Side-chain replacements in a nanobody against a Planctomycetia ferritin/DPS domain protein

Target sequence: MSISTSDILNHISAIHTYSLAAYLRWTAPYFAPEQQEERETLDVIIADQERTVDKIGAMIIDMREVVIGGEFPLDYTSYHDLGFDYLLGKLIENETEIIEKVTKCVNALPEDSEFRAVAEEVLGNDKAHLEMLQELQDGAATA

Starting nanobody sequence: QVQLQESGGGLVQPGGSLRLSCAASGTSNLSSAMGWYRQAPGKERELVASILGGGGTRYAESVEGRFTISRDNVKNTLYLQMNSLKPEDTAMYYCRDYAHSSWGQGTQVTVSS

Backbone model:
Amino acid sequence: MSISTSDILNHISAIHTYSLAAYLRWTAPYFAPEQQEERETLDVIIADQERTVDKIGAMIIDMREVVIGGEFPLDYTSYHDLGFDYLLGKLIENETEIIEKVTKCVNALPEDSEFRAVAEEVLGNDKAHLEMLQELQDGAATA
Amino acid sequence: QVQLQESGGGLVQPGGSLRLSCAASGTSNLSSAMGWYRQAPGKERELVASILGGGGTRYAESVEGRFTISRDNVKNTLYLQMNSLKPEDTAMYYCRDYAHSSWGQGTQVTVSS
């Protein structure tokens, strides 16, 4: 049985709804006073991911399909009470995984479809987010 | 299938201004994340500014307050407004489409007296 367009869109939506960045919004990791750039970067990524979820959800509803919920991976519970320096490495790992998963979603969507165009837009945002996180890591190393 | 063409570079005196443009064609969607990068002779390519699909912008520390990234979805064009230019801004400037990992061919900016 082939995977439908709405199934692929729901997968993209779940990837961003239940990302590590989204999880950390709820758990509010500790940021030292000098880590304001780090806090702002995380906030930008979360906001971008929420806009992605809203846009994809609207597309699914316009197709007369149902937006399907999900849950955070259980292993994210191990990230409570940790400083942002450690979590930055985990965020980079998670964003890399997101890019891999979204790339597969893009490739599964019909060429020249509006759905693939939106998925490509999402992929571009994810790649930009990875670079933002890597820049924070590089800045800490070269301070 | 994404084609990016930069323009607007040139020779300018310190303190001057330039506006770079990046025209996107093919399957490029300017509502996706786009960026400006630069590469000075003997240095690695570095991020100058980026704009996300939702409109959020980010700038390298060395250009913040002087450069502004923007886009016009009607003209399908990305811009970089460069004010208060310094000799250190001399570089080849490149436009990038993150979704397709695509680069333009670049436009030279030279800041000298």

The site on this ferritin/DPS domain protein was a helical surface, including target residues E40, V44, D48, R51 and much of the stretch from A117 to E135. Numbering is sequential along each chain rather than by an antibody scheme. All structures and effects came from computation, not experiment.

Initially, the nanobody's framework Y37 and CDR3 residues R96 and Y98 converged on target E131, while H100 hydrogen-bonded to target E120. In CDR1, S32 rested against target E121. In CDR2, L52 lay against target D48 and H129, the G53 backbone hydrogen-bonded to target N125, and R58 reached target M132 and E135. Each trial altered the parent sequence, meaning the best design at that point.

1. G54L in CDR2 lowered predicted affinity. Glycine had only grazed target D48 and R51, whereas leucine lay against target R51 and K55 and made a backbone hydrogen bond to R51. Elsewhere, nanobody Y37 gained a bond to target E135, but Y98 left target G124. Added contact may not have repaid the loss of glycine's flexibility.

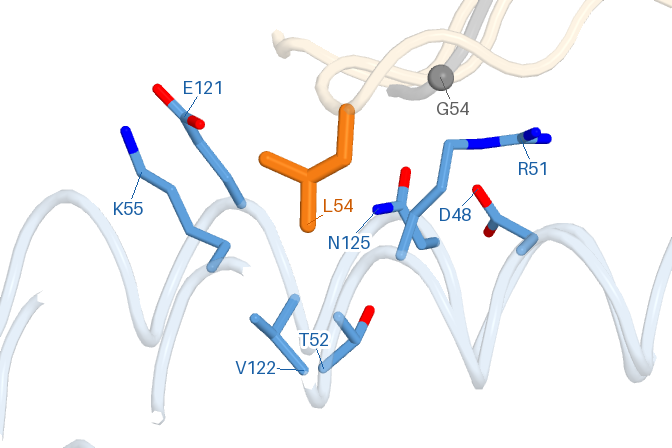
G54L near target D48, R51 and K55, with the old side chain gray, the new one orange and target residues blue. Only one of the repeated predictions is pictured each time, with dashes for its possible hydrogen bonds; only those that persist from model to model count as bonds in the text.

2. With G53L, also in CDR2, predicted affinity fell. The backbone hydrogen bond to target N125 survived, and leucine added contact with that residue, so the contacts do not explain the decline.

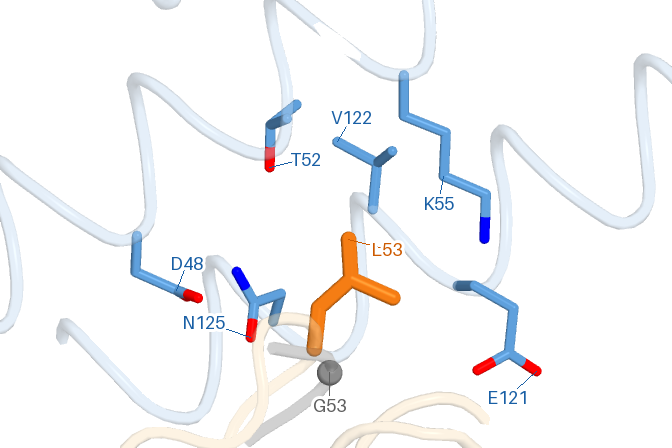
G53L near target D48, E121 and N125.

3. S32K, L52I and A99V, one in each CDR, were together predicted to be deleterious. The variant could not be placed reliably, leaving the fate of the contacts with target E121, D48 and H129 unknown. No single replacement could be blamed.

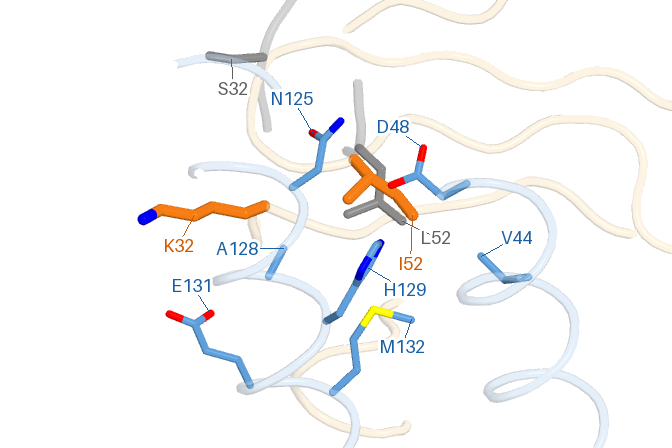
L52I and S32K, with target D48, N125 and H129.

4. Combining A33S, G54S and S101I decreased predicted affinity. Nanobody S33 gained a hydrogen bond to target N125, and S54 a backbone bond to target D48, while I101 hardly reached target K127. However, the G53 bond to target N125 and the R58 salt bridge to target E135 disappeared, perhaps offsetting those gains.

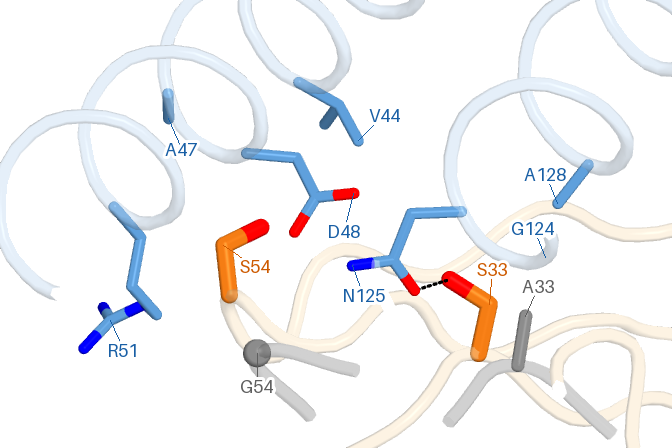
A33S and G54S near target A47, D48 and N125.

5. Predicted affinity was far lower with G54R, and no dependable binding arrangement emerged. Arginine might have paired with target D48, but target R51 and K55 were also nearby. As with leucine, the loop may have tolerated a bulky residue poorly.

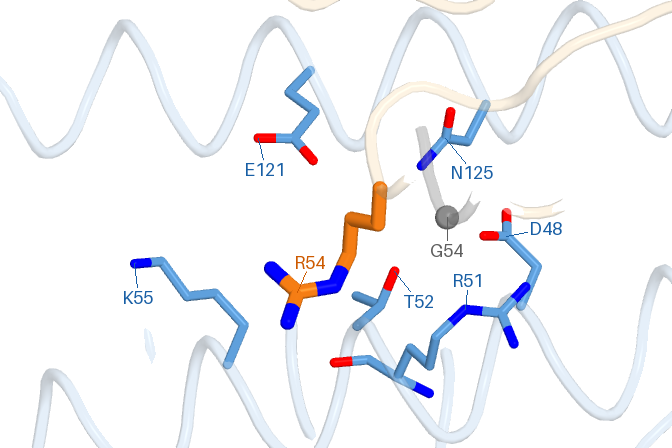
G54R near target D48, R51 and K55.

6. S32Y in CDR1 raised predicted affinity and entered the parent sequence. Like serine, tyrosine rested against target E121, plausibly offering it a broader surface. Neighboring A33 took over from G53 in bonding to target N125. The gain came despite R58 losing its salt bridge to target E135 and nanobody E64 approaching the similarly charged target E37.

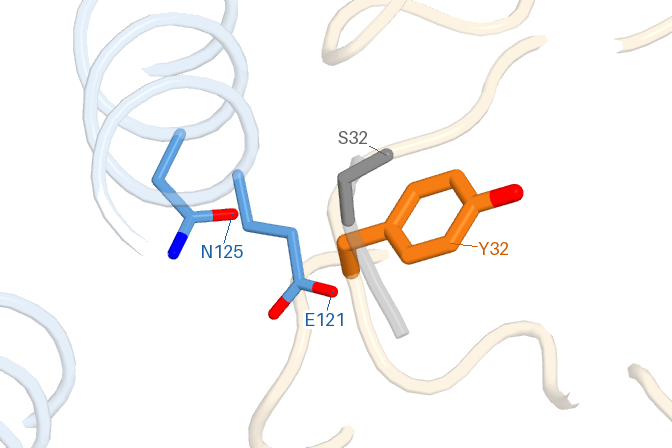
S32Y beside target E121 and N125.

7. A99V in CDR3 was predicted to be deleterious. Contact at this position moved from target E121 to E120. Nanobody G53 regained the bond to target N125 from A33, and Y98 lost a hydrogen bond to target E131. Branched valine may have unsettled the loop.

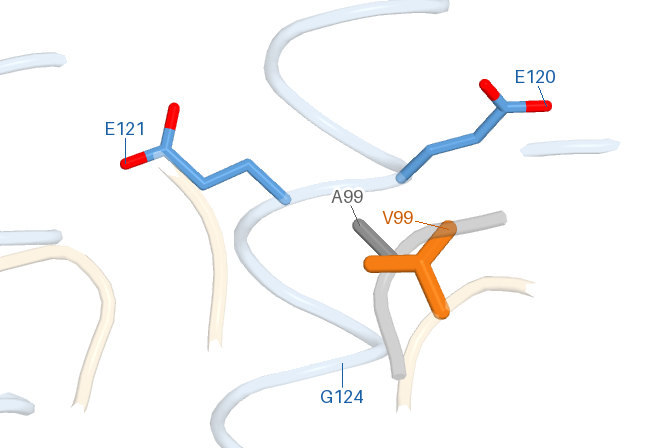
A99V near target E120, E121 and G124.

8. When G54L was tried alongside the retained Y32, predicted affinity fell sharply. Glycine had sat lightly by target D48 and R51, but the leucine variant had no trustworthy placement. This again suggested that the loop needed a small or flexible residue here.

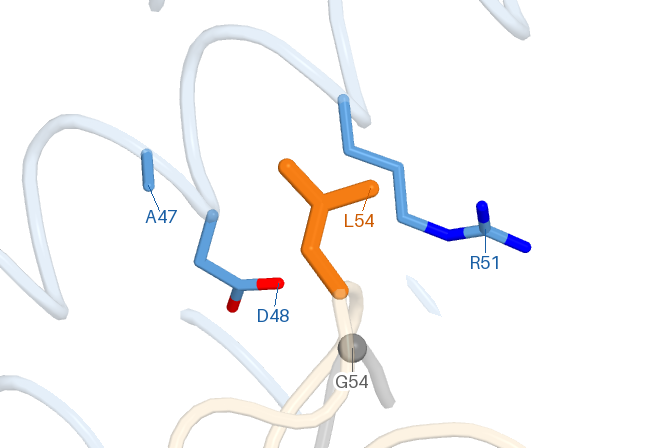
G54L near target A47, D48 and R51.

9. G53T, A99N and H100R together gave much lower predicted affinity. In the parent, A99 had touched target E121, and H100 had only skimmed target E120. Arginine could in principle complement that glutamate, but the complex was too uncertain to show this or separate the replacements' effects.

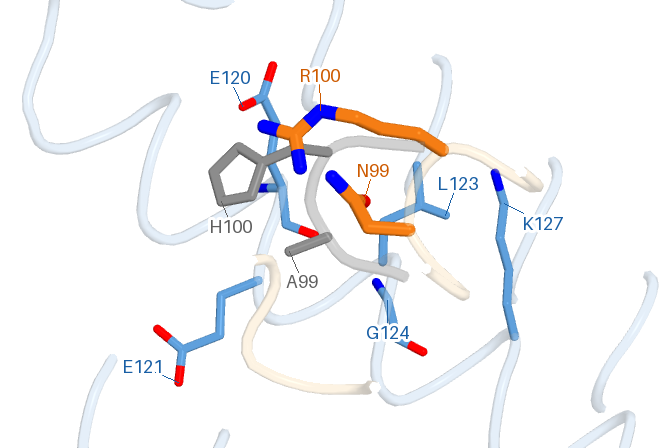
A99N and H100R near target E120, E121 and K127.

10. With L30V, G56H and S101D, predicted affinity increased greatly, and all three were carried forward. In CDR3, aspartate formed a salt bridge with target K127, which serine had scarcely reached. In CDR2, histidine covered the hydrophobic target V44 more closely than glycine had. CDR1 position 30 made no consistent contact before or after. Nanobody R58 also gained a salt bridge to target E131, and G53 again replaced A33 at target N125. Charge pairing and added surface were plausible contributors, but no replacement was tested alone.

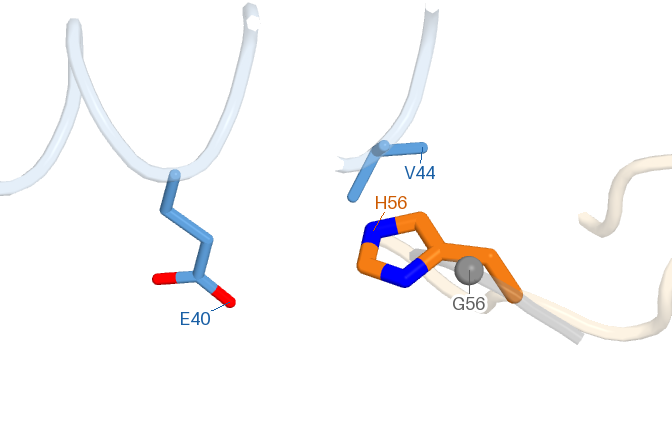
G56H near target E40 and V44.

11. Y32L, G54I and Y98D together sharply decreased predicted affinity, and the binding arrangement became uncertain. By now, the parent's Y32 hydrogen-bonded to the backbone of target A117, and Y98 to target E131. Both hydroxyls were removed, aspartate could have repelled E131, and isoleucine added bulk at position 54. Their separate shares remained unknown.

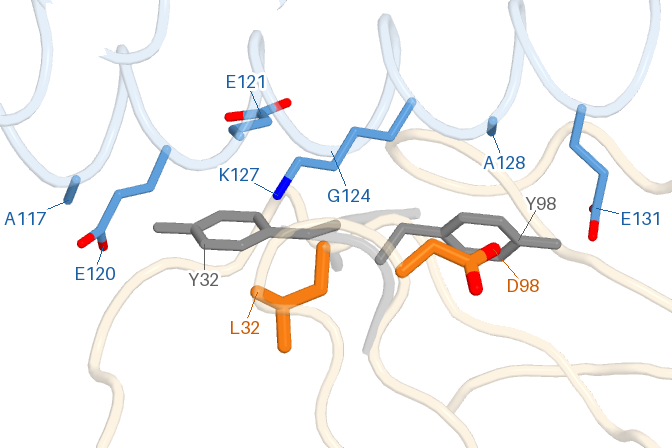
Y98D and Y32L laid onto the parent's pose, with target A117, E121, K127 and E131.

12. Y98V alone was predicted to be strongly deleterious. Tyrosine had spanned target G124, K127, A128 and E131, hydrogen-bonding to the last, whereas valine reached only K127. The salt bridges from nanobody R58 to target E131 and from D101 to target K127 also vanished. The ring apparently filled the shallow surface over the target's glycine and alanine and helped position other contacts.

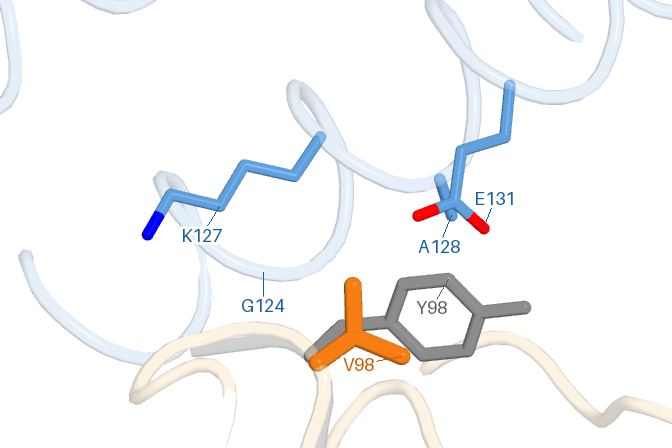
Y98V over target G124, K127, A128 and E131.

13. Predicted affinity fell steeply with A33V, H100E and D101F, and no reliable complex was obtained. Valine enlarged a residue lying against target G124, glutamate replaced a hydrogen-bond partner of target E120 with a like charge, and phenylalanine removed the charge paired with target K127. Any of these could have contributed.

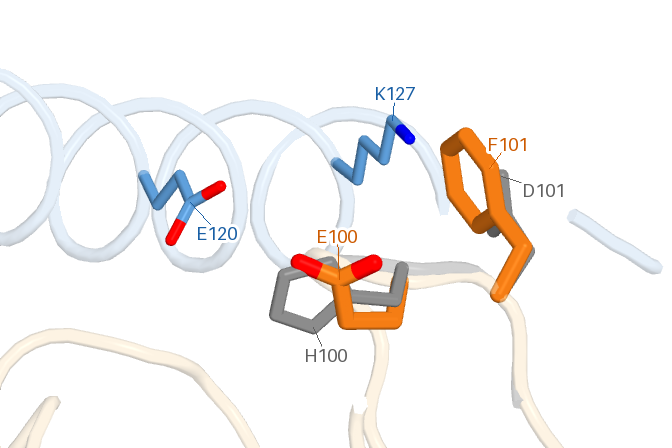
D101F and H100E laid onto the parent's pose, with target E120 and K127.

14. A33H, L52E and G53M made predicted affinity far lower, again without a credible placement. Histidine and methionine added bulk where small residues had met target G124 and N125, while glutamate brought negative charge near target D48. Crowding and repulsion were both possible, but could not be distinguished.

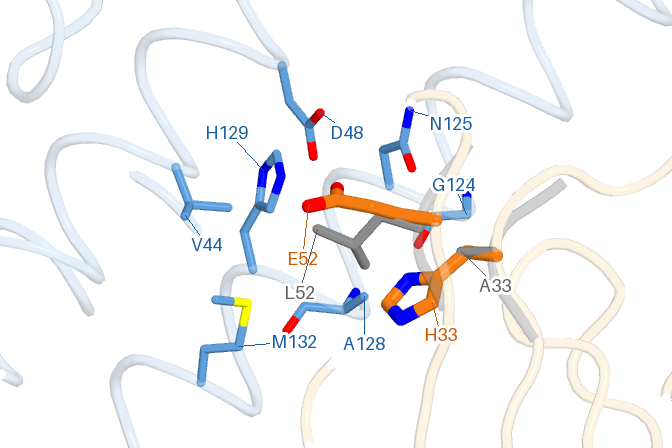
L52E and A33H laid onto the parent's pose, with target D48, G124, N125 and H129.

15. A99V, now in a parent carrying D101, lowered predicted affinity. Valine again leaned against target E120. The backbone hydrogen bond from position 99 to target K127 was lost, and D101 no longer lay closely against that lysine. Alanine seemed to suit the loop better in both backgrounds.

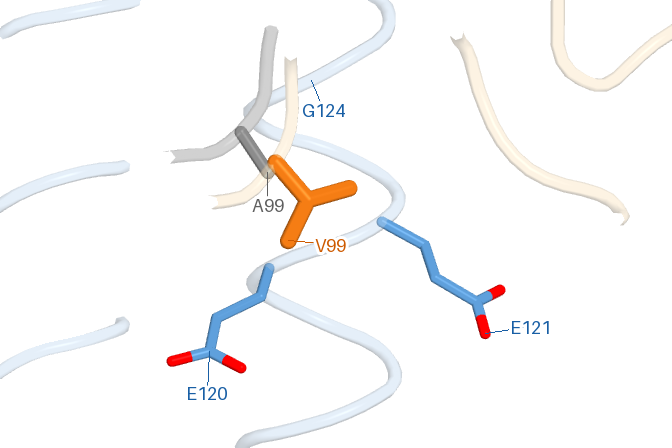
A99V beside target E120, E121 and G124.

16. For G53Y, predicted affinity decreased. Tyrosine kept the backbone bond to target N125, contacted target R51 and E121, and hydrogen-bonded to target K55, but nanobody A33 left target G124. As with leucine here, extra contact did not help, possibly because glycine allowed a more favorable backbone shape.

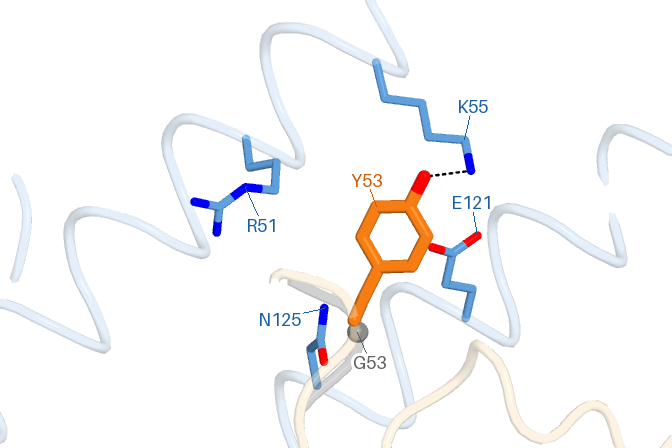
G53Y among target R51, K55, E121 and N125.

17. R58L in CDR2 was predicted to be deleterious. Leucine preserved contact with target M132, which nanobody L52 now also touched, but could not replace the salt bridges that arginine made in this parent with target E131 and E135. Nanobody A33 also lost contact with target G124. The positive charge probably mattered on this acidic patch.

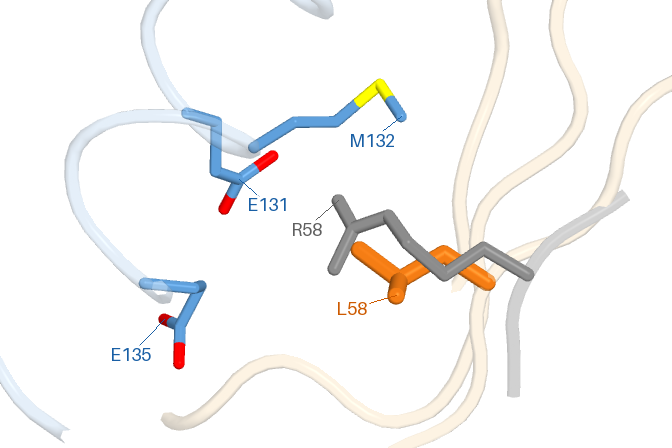
R58L beside target E131, M132 and E135.

The best design came from trial 10 and carried L30V, S32Y, G56H and S101D. Its interface was modelled with confidence, and its predicted affinity was far higher than at the start.

Final nanobody sequence: QVQLQESGGGLVQPGGSLRLSCAASGTSNVSYAMGWYRQAPGKERELVASILGGGHTRYAESVEGRFTISRDNVKNTLYLQMNSLKPEDTAMYYCRDYAHDSWGQGTQVTVSS

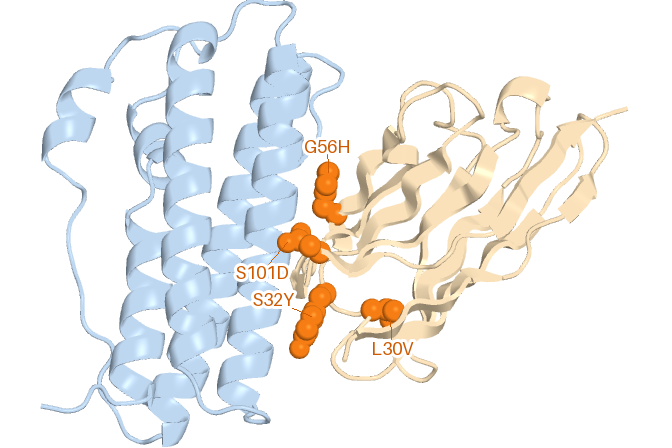
The final complex, with the target pale blue, the nanobody pale orange and side chains that differ from the start as orange spheres.

The predictions favored a binder that covered the helical face from target A117 to E135 and complemented its charges. Single replacements supported tyrosine at nanobody position 98, lying across target G124 and A128 and bonding to E131; tyrosine at 32, against target E121; and arginine at 58, paired with target E131 and E135. An acidic residue at 101 facing target K127 and histidine at 56 over target V44 were favored only as part of a combination. Nanobody Y37 and R96 also engaged target E131, and H100 engaged target E120, although none was tested individually.

The predictions also favored keeping glycine at nanobody positions 53 and 54 and alanine at 99. They argued against adding bulk there, even when it created contacts, and against exchanging the ring of Y98 or the charge of R58 for a smaller hydrophobic side chain.